# Fitting a nanobody to a phage late-transcription coactivator

A phenylalanine sits in a loop of our target, a phage late-transcription coactivator, and each of the starting nanobody's binding loops (CDRs) touches it. How should a binder surround such a residue?

Target: MPLQTQTSAEFFTKIQELVQETRLSYMDAVLHYCDQNGMEPETAAQLVNTKLKAQIREEAEELNFFPKTAKLPI

Starting nanobody: EVQLLESGGGLVQPGGSLRLSCAASGFSISTYASSWVRQAPGKGPEWVSGILPIIGETYYAASVKGRFTISRDNSKNTLYLQMNSLRAEDTAVYYCARVTFSGGKLIYDPRGQGTLVTVSS

Predicted starting complex, target first:
């Protein structure tokens, strides 16, 4: 099946599998998938469902990606 | 070579608006998280706003939420910060930064000279 006919639920499942296989973060797994499959990042953005967004957001918060305080670690 | 070039700063009265630009080269802006960071005279760097790779979800420091808007234009490989309702405490040099994960930690990579925003009556 062409990737462009993929549902967002199927995409999330594939990203979950890739995270398990590679131990990448969810953000990096999406980028890795795009590279493997010749998919433009903008196309991938259209496939990201609410569950995948929540995983990416949770990772960002756990890593202090957007810090709770305004002060940055150097 | 990865480069980030900030522009759009200047002198503005309180309540005014400015739009900052950050032209990226050497990488695609859509595939990295990006942030605006500012440094007021005599103070440490302060995170202002960020945007996630791919999905483009945006985040703001409490001090700027509702007044500032981060965005990007992938076709121009450029990050923007629209600043409205400016206040004196927004006076700072503003930097854009590429954000990466390394060893389970975030690395903020500001590369440019920054652009000075002065809010003064």
């Amino acid at each position: 099946m062409p990737l462009q006919t993929q549902t967002s639920a199927e995409f999330f499942t594939k990203i979950q599998e890739l995270v398990q296989e590679t131990r990448l973060s969810y953000m990096d797994a999406v980028l890795h998938y795009c590279d493997q499959n010749g998919m433009e990042p903008e196309t991938a953005a259209q496939l990201v469902n609410t569950k995948l967004k929540a995983q990416i957001r949770e990772e960002a918060e756990e890593l202090n990606f957007f810090p709770k305080t305004a002060k940055l670690p150097i | 070579e990865v480069q980030l070039l900030e522009s759009g700063g200047g002198l503005v009265q309180p309540g005014g608006s400015l739009r900052l630009s950050c032209a990226a080269s050497g990488f695609s802006i859509s595939t990295y998280a990006s942030s605006w960071v500012r440094q007021a005279p005599g103070k440490g760097p302060e995170w202002v706003s960020g945007i996630l790779p791919i999905i483009g979800e945006t985040y703001y420091a409490a001090s700027v939420k509702g007044r500032f808007t981060i965005s990007r234009d992938n076709s121009k490989n450029t990050l923007y910060l629209q600043m409205n309702s400016l206040r004196a405490e927004d006076t700072a040099v503003y930097y854009c930064a590429r954000v990466t994960f390394s060893g389970g930690k975030l690395i903020y990579d500001p590369r440019g000279q920054g652009t000075l925003v002065t809010v003064s009556s």

Numbering runs sequentially along each chain, making that phenylalanine target F65. All structures and binding effects here come from computer prediction, not laboratory measurement. Each step mutates the incumbent, the best nanobody so far, and mutations are carried forward only when the variant replaces it.

## Around the target's F65

Problem: Do V99Y and F101L in CDR3 raise, lower or preserve binding?

Solution: They roughly preserve predicted binding, so the incumbent stays. Originally V99 grazes target F65, and F101 rests on target L63 and F65. The variant cannot be placed reliably, so we cannot say what the new side chains touch.

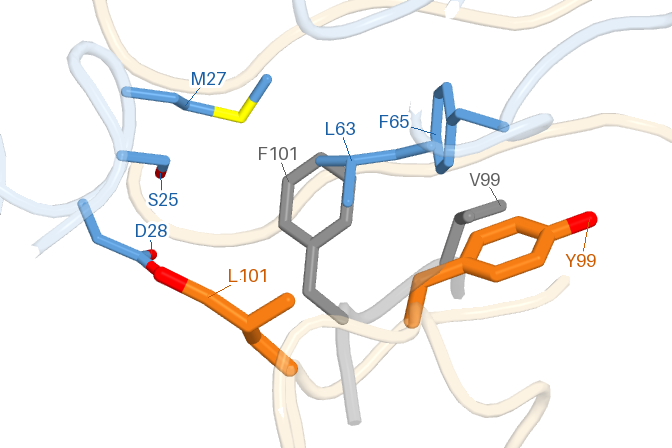
V99Y and F101L near target M27, L63 and F65, with old side chains gray, new ones orange and target residues blue. The close-ups each come from a single predicted structure, whose polar contacts are dashed; the text goes by what most predictions agree on, which may be fewer bonds.

Problem: Is G50F in CDR2 with L106F in CDR3 worth synthesizing for tighter binding?

Solution: Probably not; predicted binding looks unchanged. Both new rings reach target F65, and F106 adds target L63. Binder A33 and L52 lose F65, however, so the added bulk may merely redistribute packing.

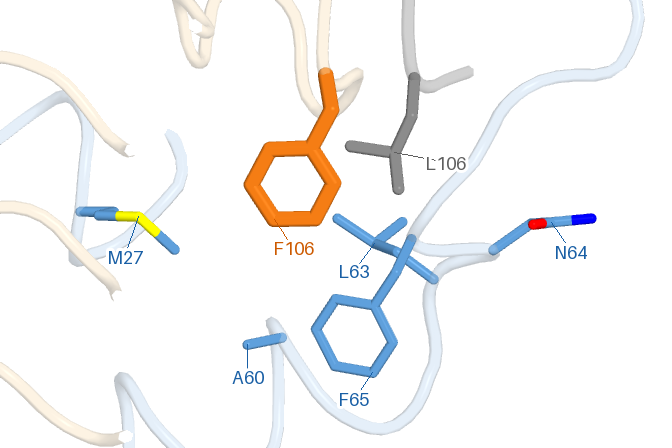
L106F beside target L63, N64 and F65.

## CDR2 and the patch around target L31

Problem: Is the CDR2 variant with I54F and Y59V worse at binding than the incumbent?

Solution: No, they are predicted to be comparable. F54 keeps target V30, L31 and P41 but gives up A44 and A45, while the smaller V59 still reaches target F66. Both remain hydrophobic, which may suffice here.

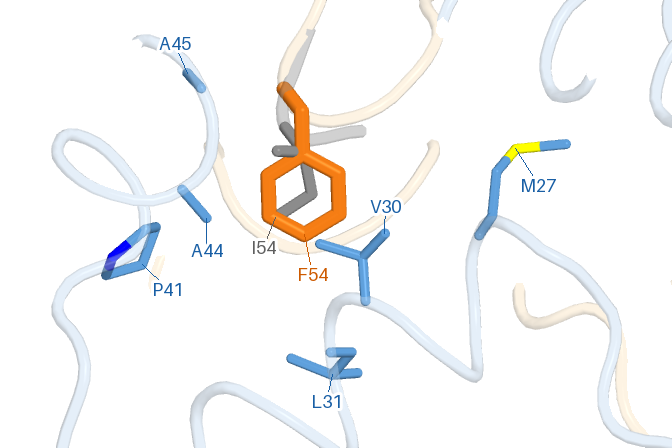
I54F among target V30, L31, P41, A44 and A45.

Problem: Does pairing I54L with Y108D in CDR3 strengthen, weaken or preserve binding?

Solution: It preserves modelled binding. Leucine keeps the same neighbours at position 54 that phenylalanine does. D108 loses the tyrosine's contact with target L72 and only brushes P73, suggesting that this contact is dispensable.

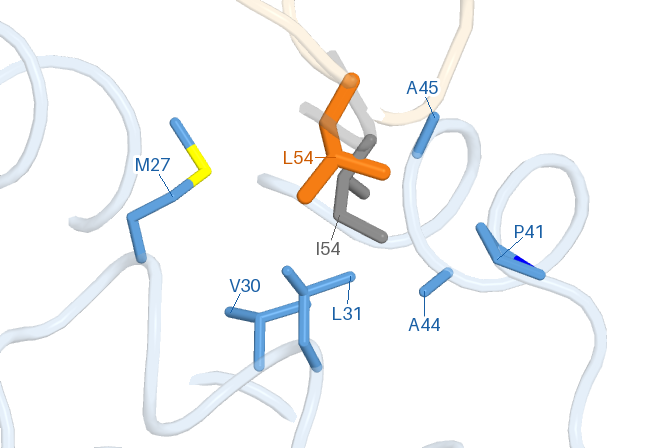
I54L against target V30, L31 and P41.

Problem: Would you make T31A, in CDR1, to get tighter binding?

Solution: Probably not; the prediction hardly moves. Threonine lies against target L31 and P41, which the shorter alanine scarcely reaches. That packing seems to contribute little.

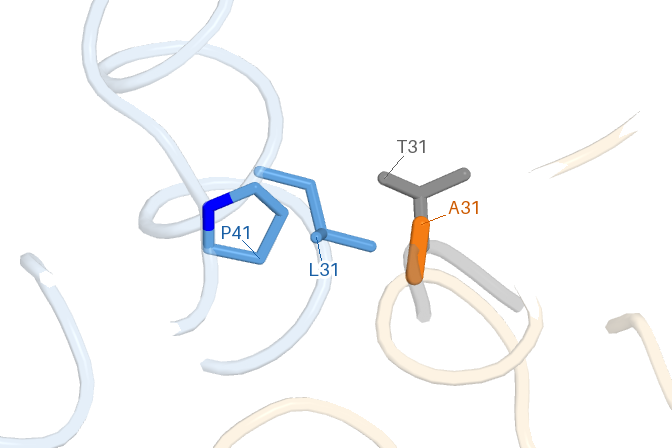
T31A beside target L31 and P41.

Problem: Do I54K and E57K in CDR2 make a poorer binder than the incumbent?

Solution: Yes, predicted binding is worse, and the variant has no dependable pose. I54 occupies a nonpolar patch including target V30 and L31, and E57 forms a salt bridge with target R57. Lysines could bury a charge in the patch and repel the arginine, but we cannot separate these effects.

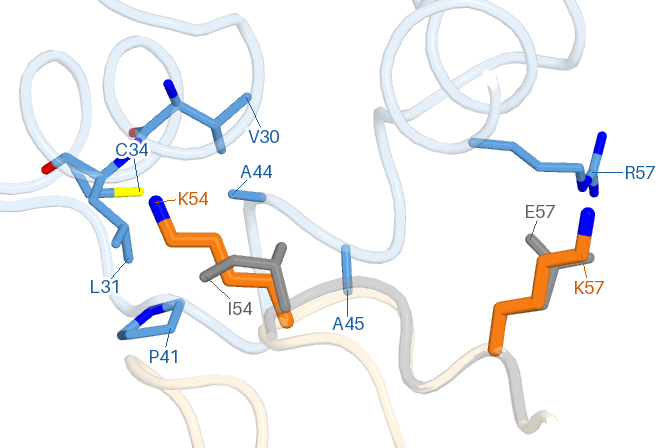
I54K and E57K laid onto the earlier design's pose, near target V30, L31, P41 and R57.

## CDR3 and CDR1, on either side of the target's F65

Problem: Do F101H and Y108M in CDR3 raise, lower or preserve binding?

Solution: They preserve computed binding, leaving the starting design as incumbent. Histidine still lays a ring against target L63 and F65, and flexible methionine keeps target L72 while adding P67. Each appears an adequate substitute in this pose.

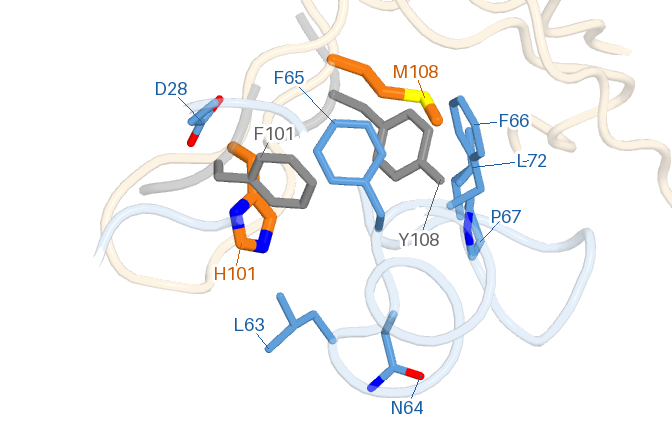
F101H and Y108M with target L63, F65, P67 and L72.

Problem: Is the CDR1 variant with S30N and A33P worth synthesizing?

Solution: Yes, very likely: predicted binding is far better, and it becomes the incumbent. Where serine only skims target P41 and E42, N30 packs against the first and hydrogen-bonds to the second. P33 keeps alanine's contact with target F65 and adds M27, while binder W47 gains a hydrogen bond to the F65 backbone. Asparagine's reach and proline's rigidity may both help; neither is tested alone.

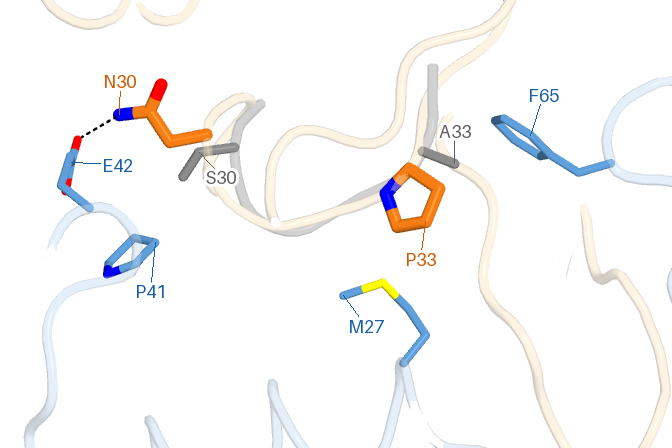
S30N and A33P with target M27, P41, E42 and F65.

Problem: Does F101Y in CDR3 bind worse than this incumbent?

Solution: Yes, far worse in the prediction. The incumbent's F101 now nestles among target M27, A60, L63 and F65, with a backbone hydrogen bond to S25. Tyrosine retains only L63 and F65. Its hydroxyl probably fits poorly in this nonpolar pocket.

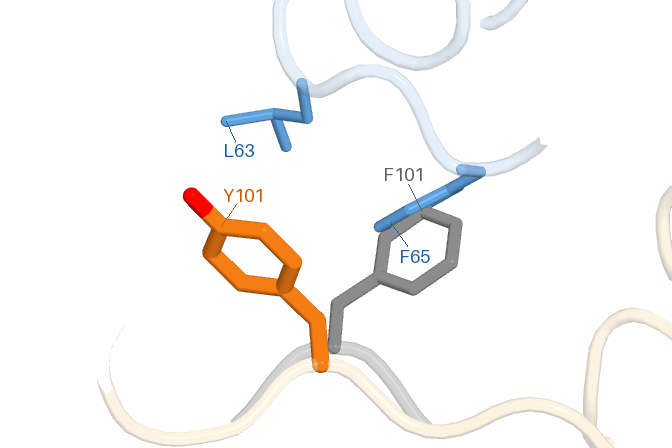
F101Y near target L63 and F65, with the old binder laid onto the new pose.

Problem: Does L106Y in CDR3 raise, lower or preserve binding?

Solution: It lowers predicted binding sharply. Leucine covers target L63 and F65; tyrosine trades L63 for N64, and binder W47 loses its hydrogen bond to F65. Since phenylalanine is tolerated here in an earlier variant, the hydroxyl or the changed surroundings may matter more than the ring.

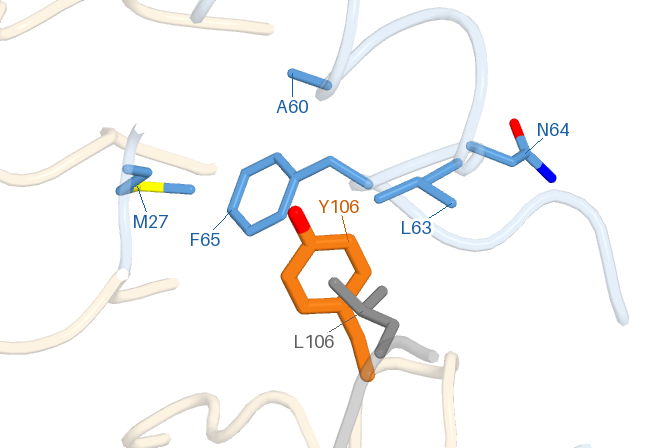
L106Y beside target L63, N64 and F65.

## CDR2 and CDR3 in and beside the hydrophobic core

Problem: Is L52I in CDR2 worth making if you want tighter binding?

Solution: Yes, likely so: predicted binding improves, and this variant becomes the incumbent. Both isomers touch target F65, so the contacts do not explain the gain. Isoleucine's branch near the backbone might steady the loop.

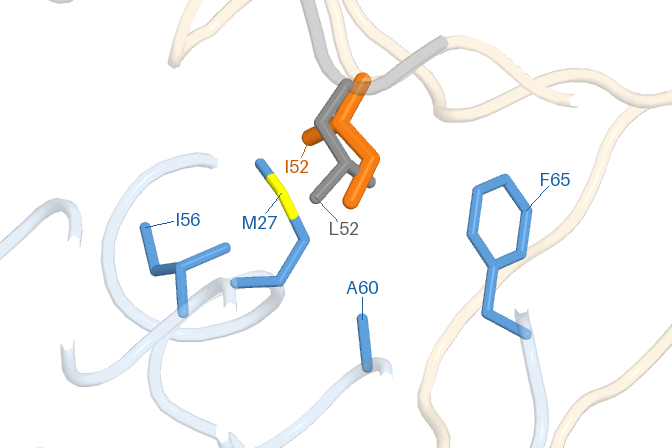
L52I among target M27, I56, A60 and F65.

Problem: Is S102T in CDR3 worse at binding than the incumbent?

Solution: No, their predictions are comparable. Threonine turns a glancing contact with target D28 into a hydrogen bond, but is not retained. Such a bond may gain little over bonding to water.

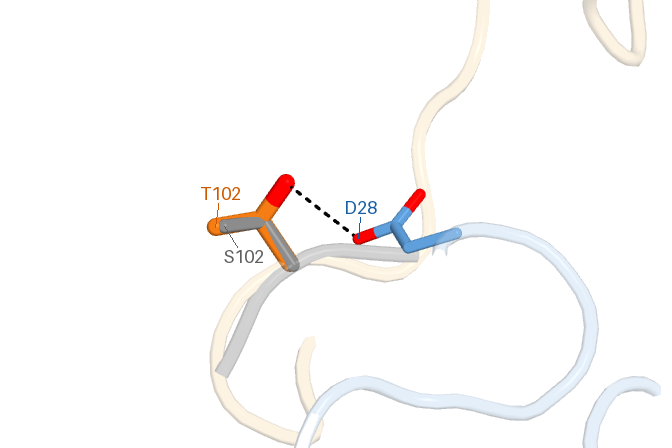
S102T beside target D28.

Problem: Does Y59H in CDR2 strengthen, weaken or preserve binding?

Solution: It weakens modelled binding. Tyrosine now spans target F65 and F66, whereas the smaller, more polar histidine reaches only F66. That could also explain why Y59V is tolerated earlier, when tyrosine has no F65 contact to lose.

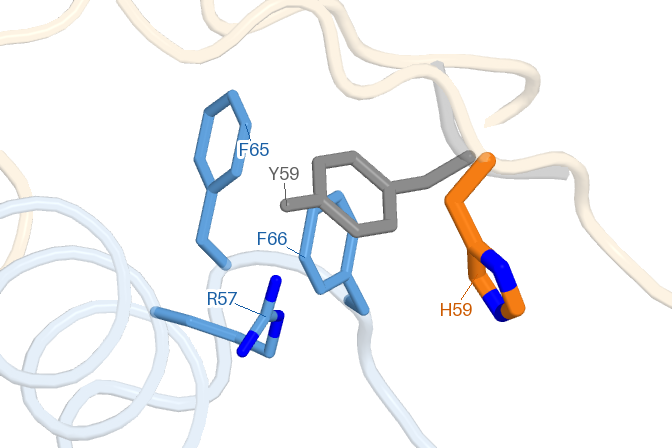
Y59H near target R57, F65 and F66.

Problem: Would you synthesize S35F in CDR1 together with L106I in CDR3?

Solution: No, it is expected to bind far worse. Serine hardly reaches target F65, while F35 presses on both F65 and F66; I106 keeps leucine's partners, target L63 and F65. Binder E57 loses packing with target R57, but the contacts offer no clear explanation. Crowding is possible, though neither mutation is isolated.

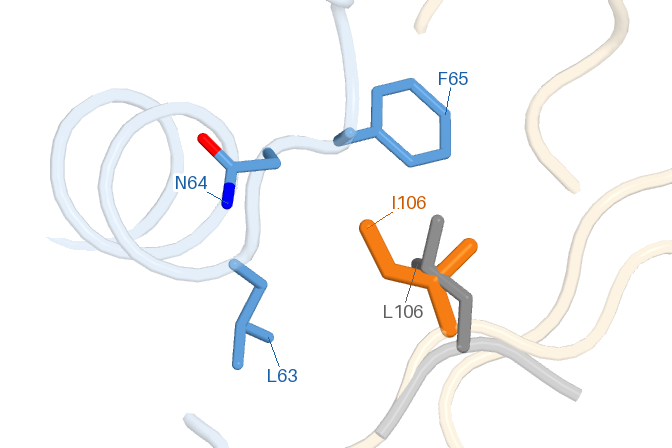
L106I beside target L63, N64 and F65.

Problem: Do I54W and Y59V in CDR2 give a weaker binder than the incumbent?

Solution: Yes, far weaker by prediction, with no trustworthy pose. In the incumbent, I54 touches target M27 and P41, and Y59 covers target F65 and F66. Tryptophan may be too large, valine too short, or both.

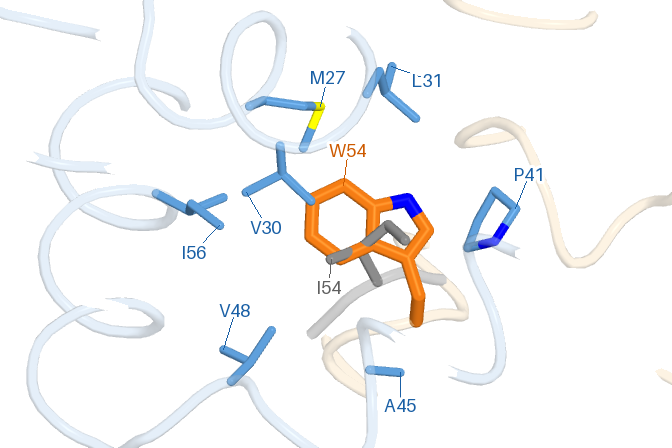
I54W among target M27, V30, L31 and P41.

Problem: Does F101S in CDR3 raise, lower or preserve binding?

Solution: It lowers predicted binding greatly. Serine hydrogen-bonds to target D28, but abandons the ring's packing with M27, A60, L63 and F65, along with the bond to S25. A polar contact seems poor compensation for vacating a hydrophobic pocket.

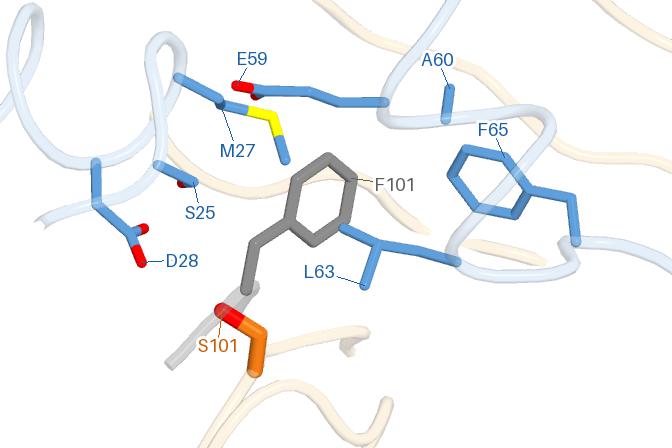
F101S with target S25, M27, D28, A60, L63 and F65.

## The rim formed by CDR1 and CDR3

Problem: Is T31A in CDR1 with G103P in CDR3 worth synthesizing?

Solution: Yes, probably: computed binding improves, and the pair joins the incumbent. A31 keeps target P41 but loses L31. Glycine has no stable partner, and P103 merely grazes target R23; elsewhere, binder E57 gains a salt bridge to target K53. Proline may stiffen CDR3, but T31A is tested alone only in the starting design, so the credit remains uncertain.

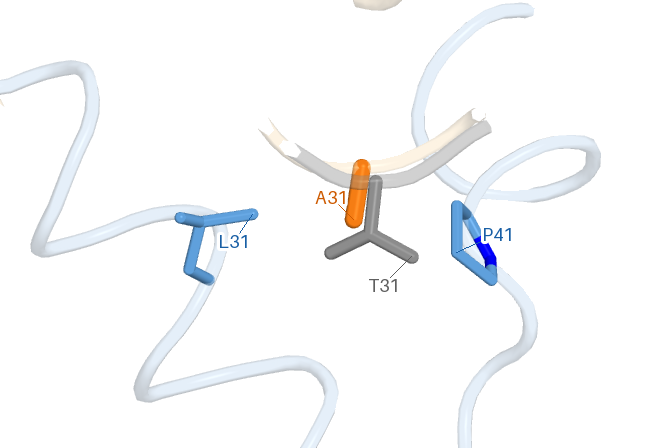
T31A next to target L31 and P41.

Problem: Does T100E in CDR3 bind worse than the incumbent?

Solution: No, predicted binding is similar, and the incumbent stays. Threonine only brushes target D28, and glutamate finds no lasting partner. It may simply turn its charge away from the aspartate.

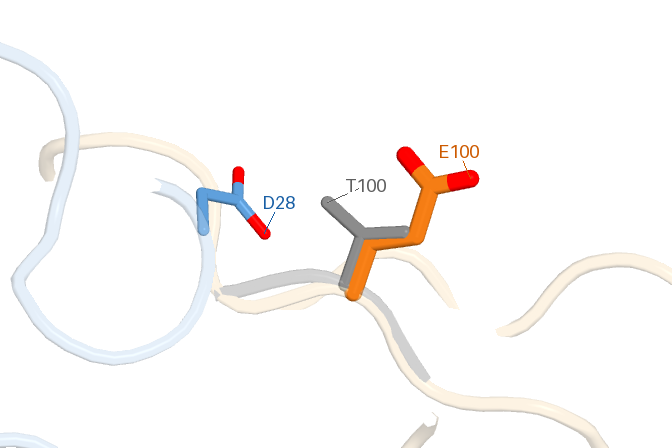
T100E near target D28.

Problem: Does Y32K in CDR1 raise, lower or preserve binding?

Solution: It preserves predicted binding and is not adopted. Both side chains lie against target L31, so lysine's hydrocarbon stem can apparently stand in for the ring.

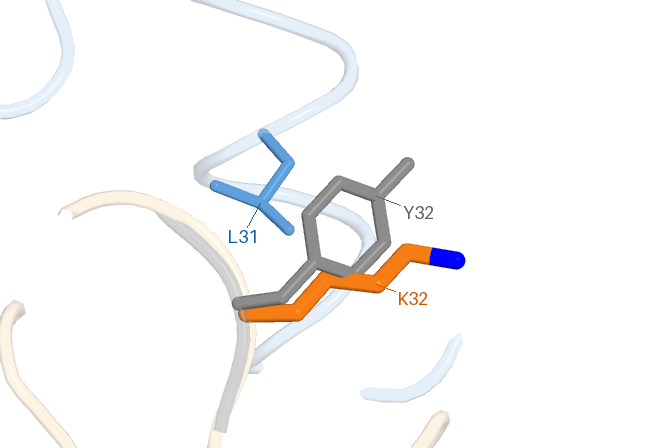
Y32K against target L31.

## The whole interface

The best design carries S30N, T31A, A33P, L52I and G103P. It is predicted to bind far better than the starting nanobody, and its interface is modelled with confidence.

Final nanobody: EVQLLESGGGLVQPGGSLRLSCAASGFSINAYPSSWVRQAPGKGPEWVSGIIPIIGETYYAASVKGRFTISRDNSKNTLYLQMNSLRAEDTAVYYCARVTFSPGKLIYDPRGQGTLVTVSS

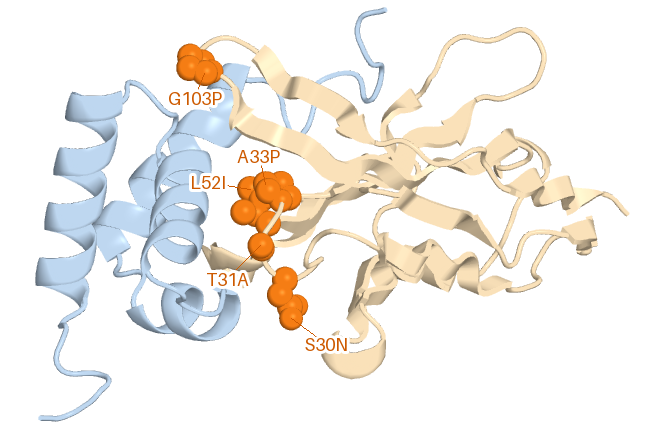
The final complex, with the target pale blue, the binder pale orange and side chains that differ from the start as orange spheres.

What does this target want? The predictions favor a closely fitted hydrophobic surround for its F65: phenylalanine at binder position 101, leucine at 106, isoleucine at 52 and tyrosine at 59. They also favor N30 and P33 as a pair, offering a hydrogen bond to target E42 and compact packing against M27, and A31 together with P103.

Around that core, the model places a medium-sized nonpolar side chain at binder position 54 and acidic E57 against target K53 and R57. Framework W47, never mutated here, lies along the target loop from F65 to L72. Binder positions 32, 100 and 102 accept the substitutions tried.

The predictions argue against adding a hydroxyl to F101 or removing its ring, against tyrosine at 106, and against histidine at 59. With less certainty, because the mutations come in pairs, they discourage lysine at 54 and 57, tryptophan at 54 with valine at 59, and phenylalanine at 35 with isoleucine at 106. Overall, they favor modest refinements of shape that keep the hydrophobic core filled.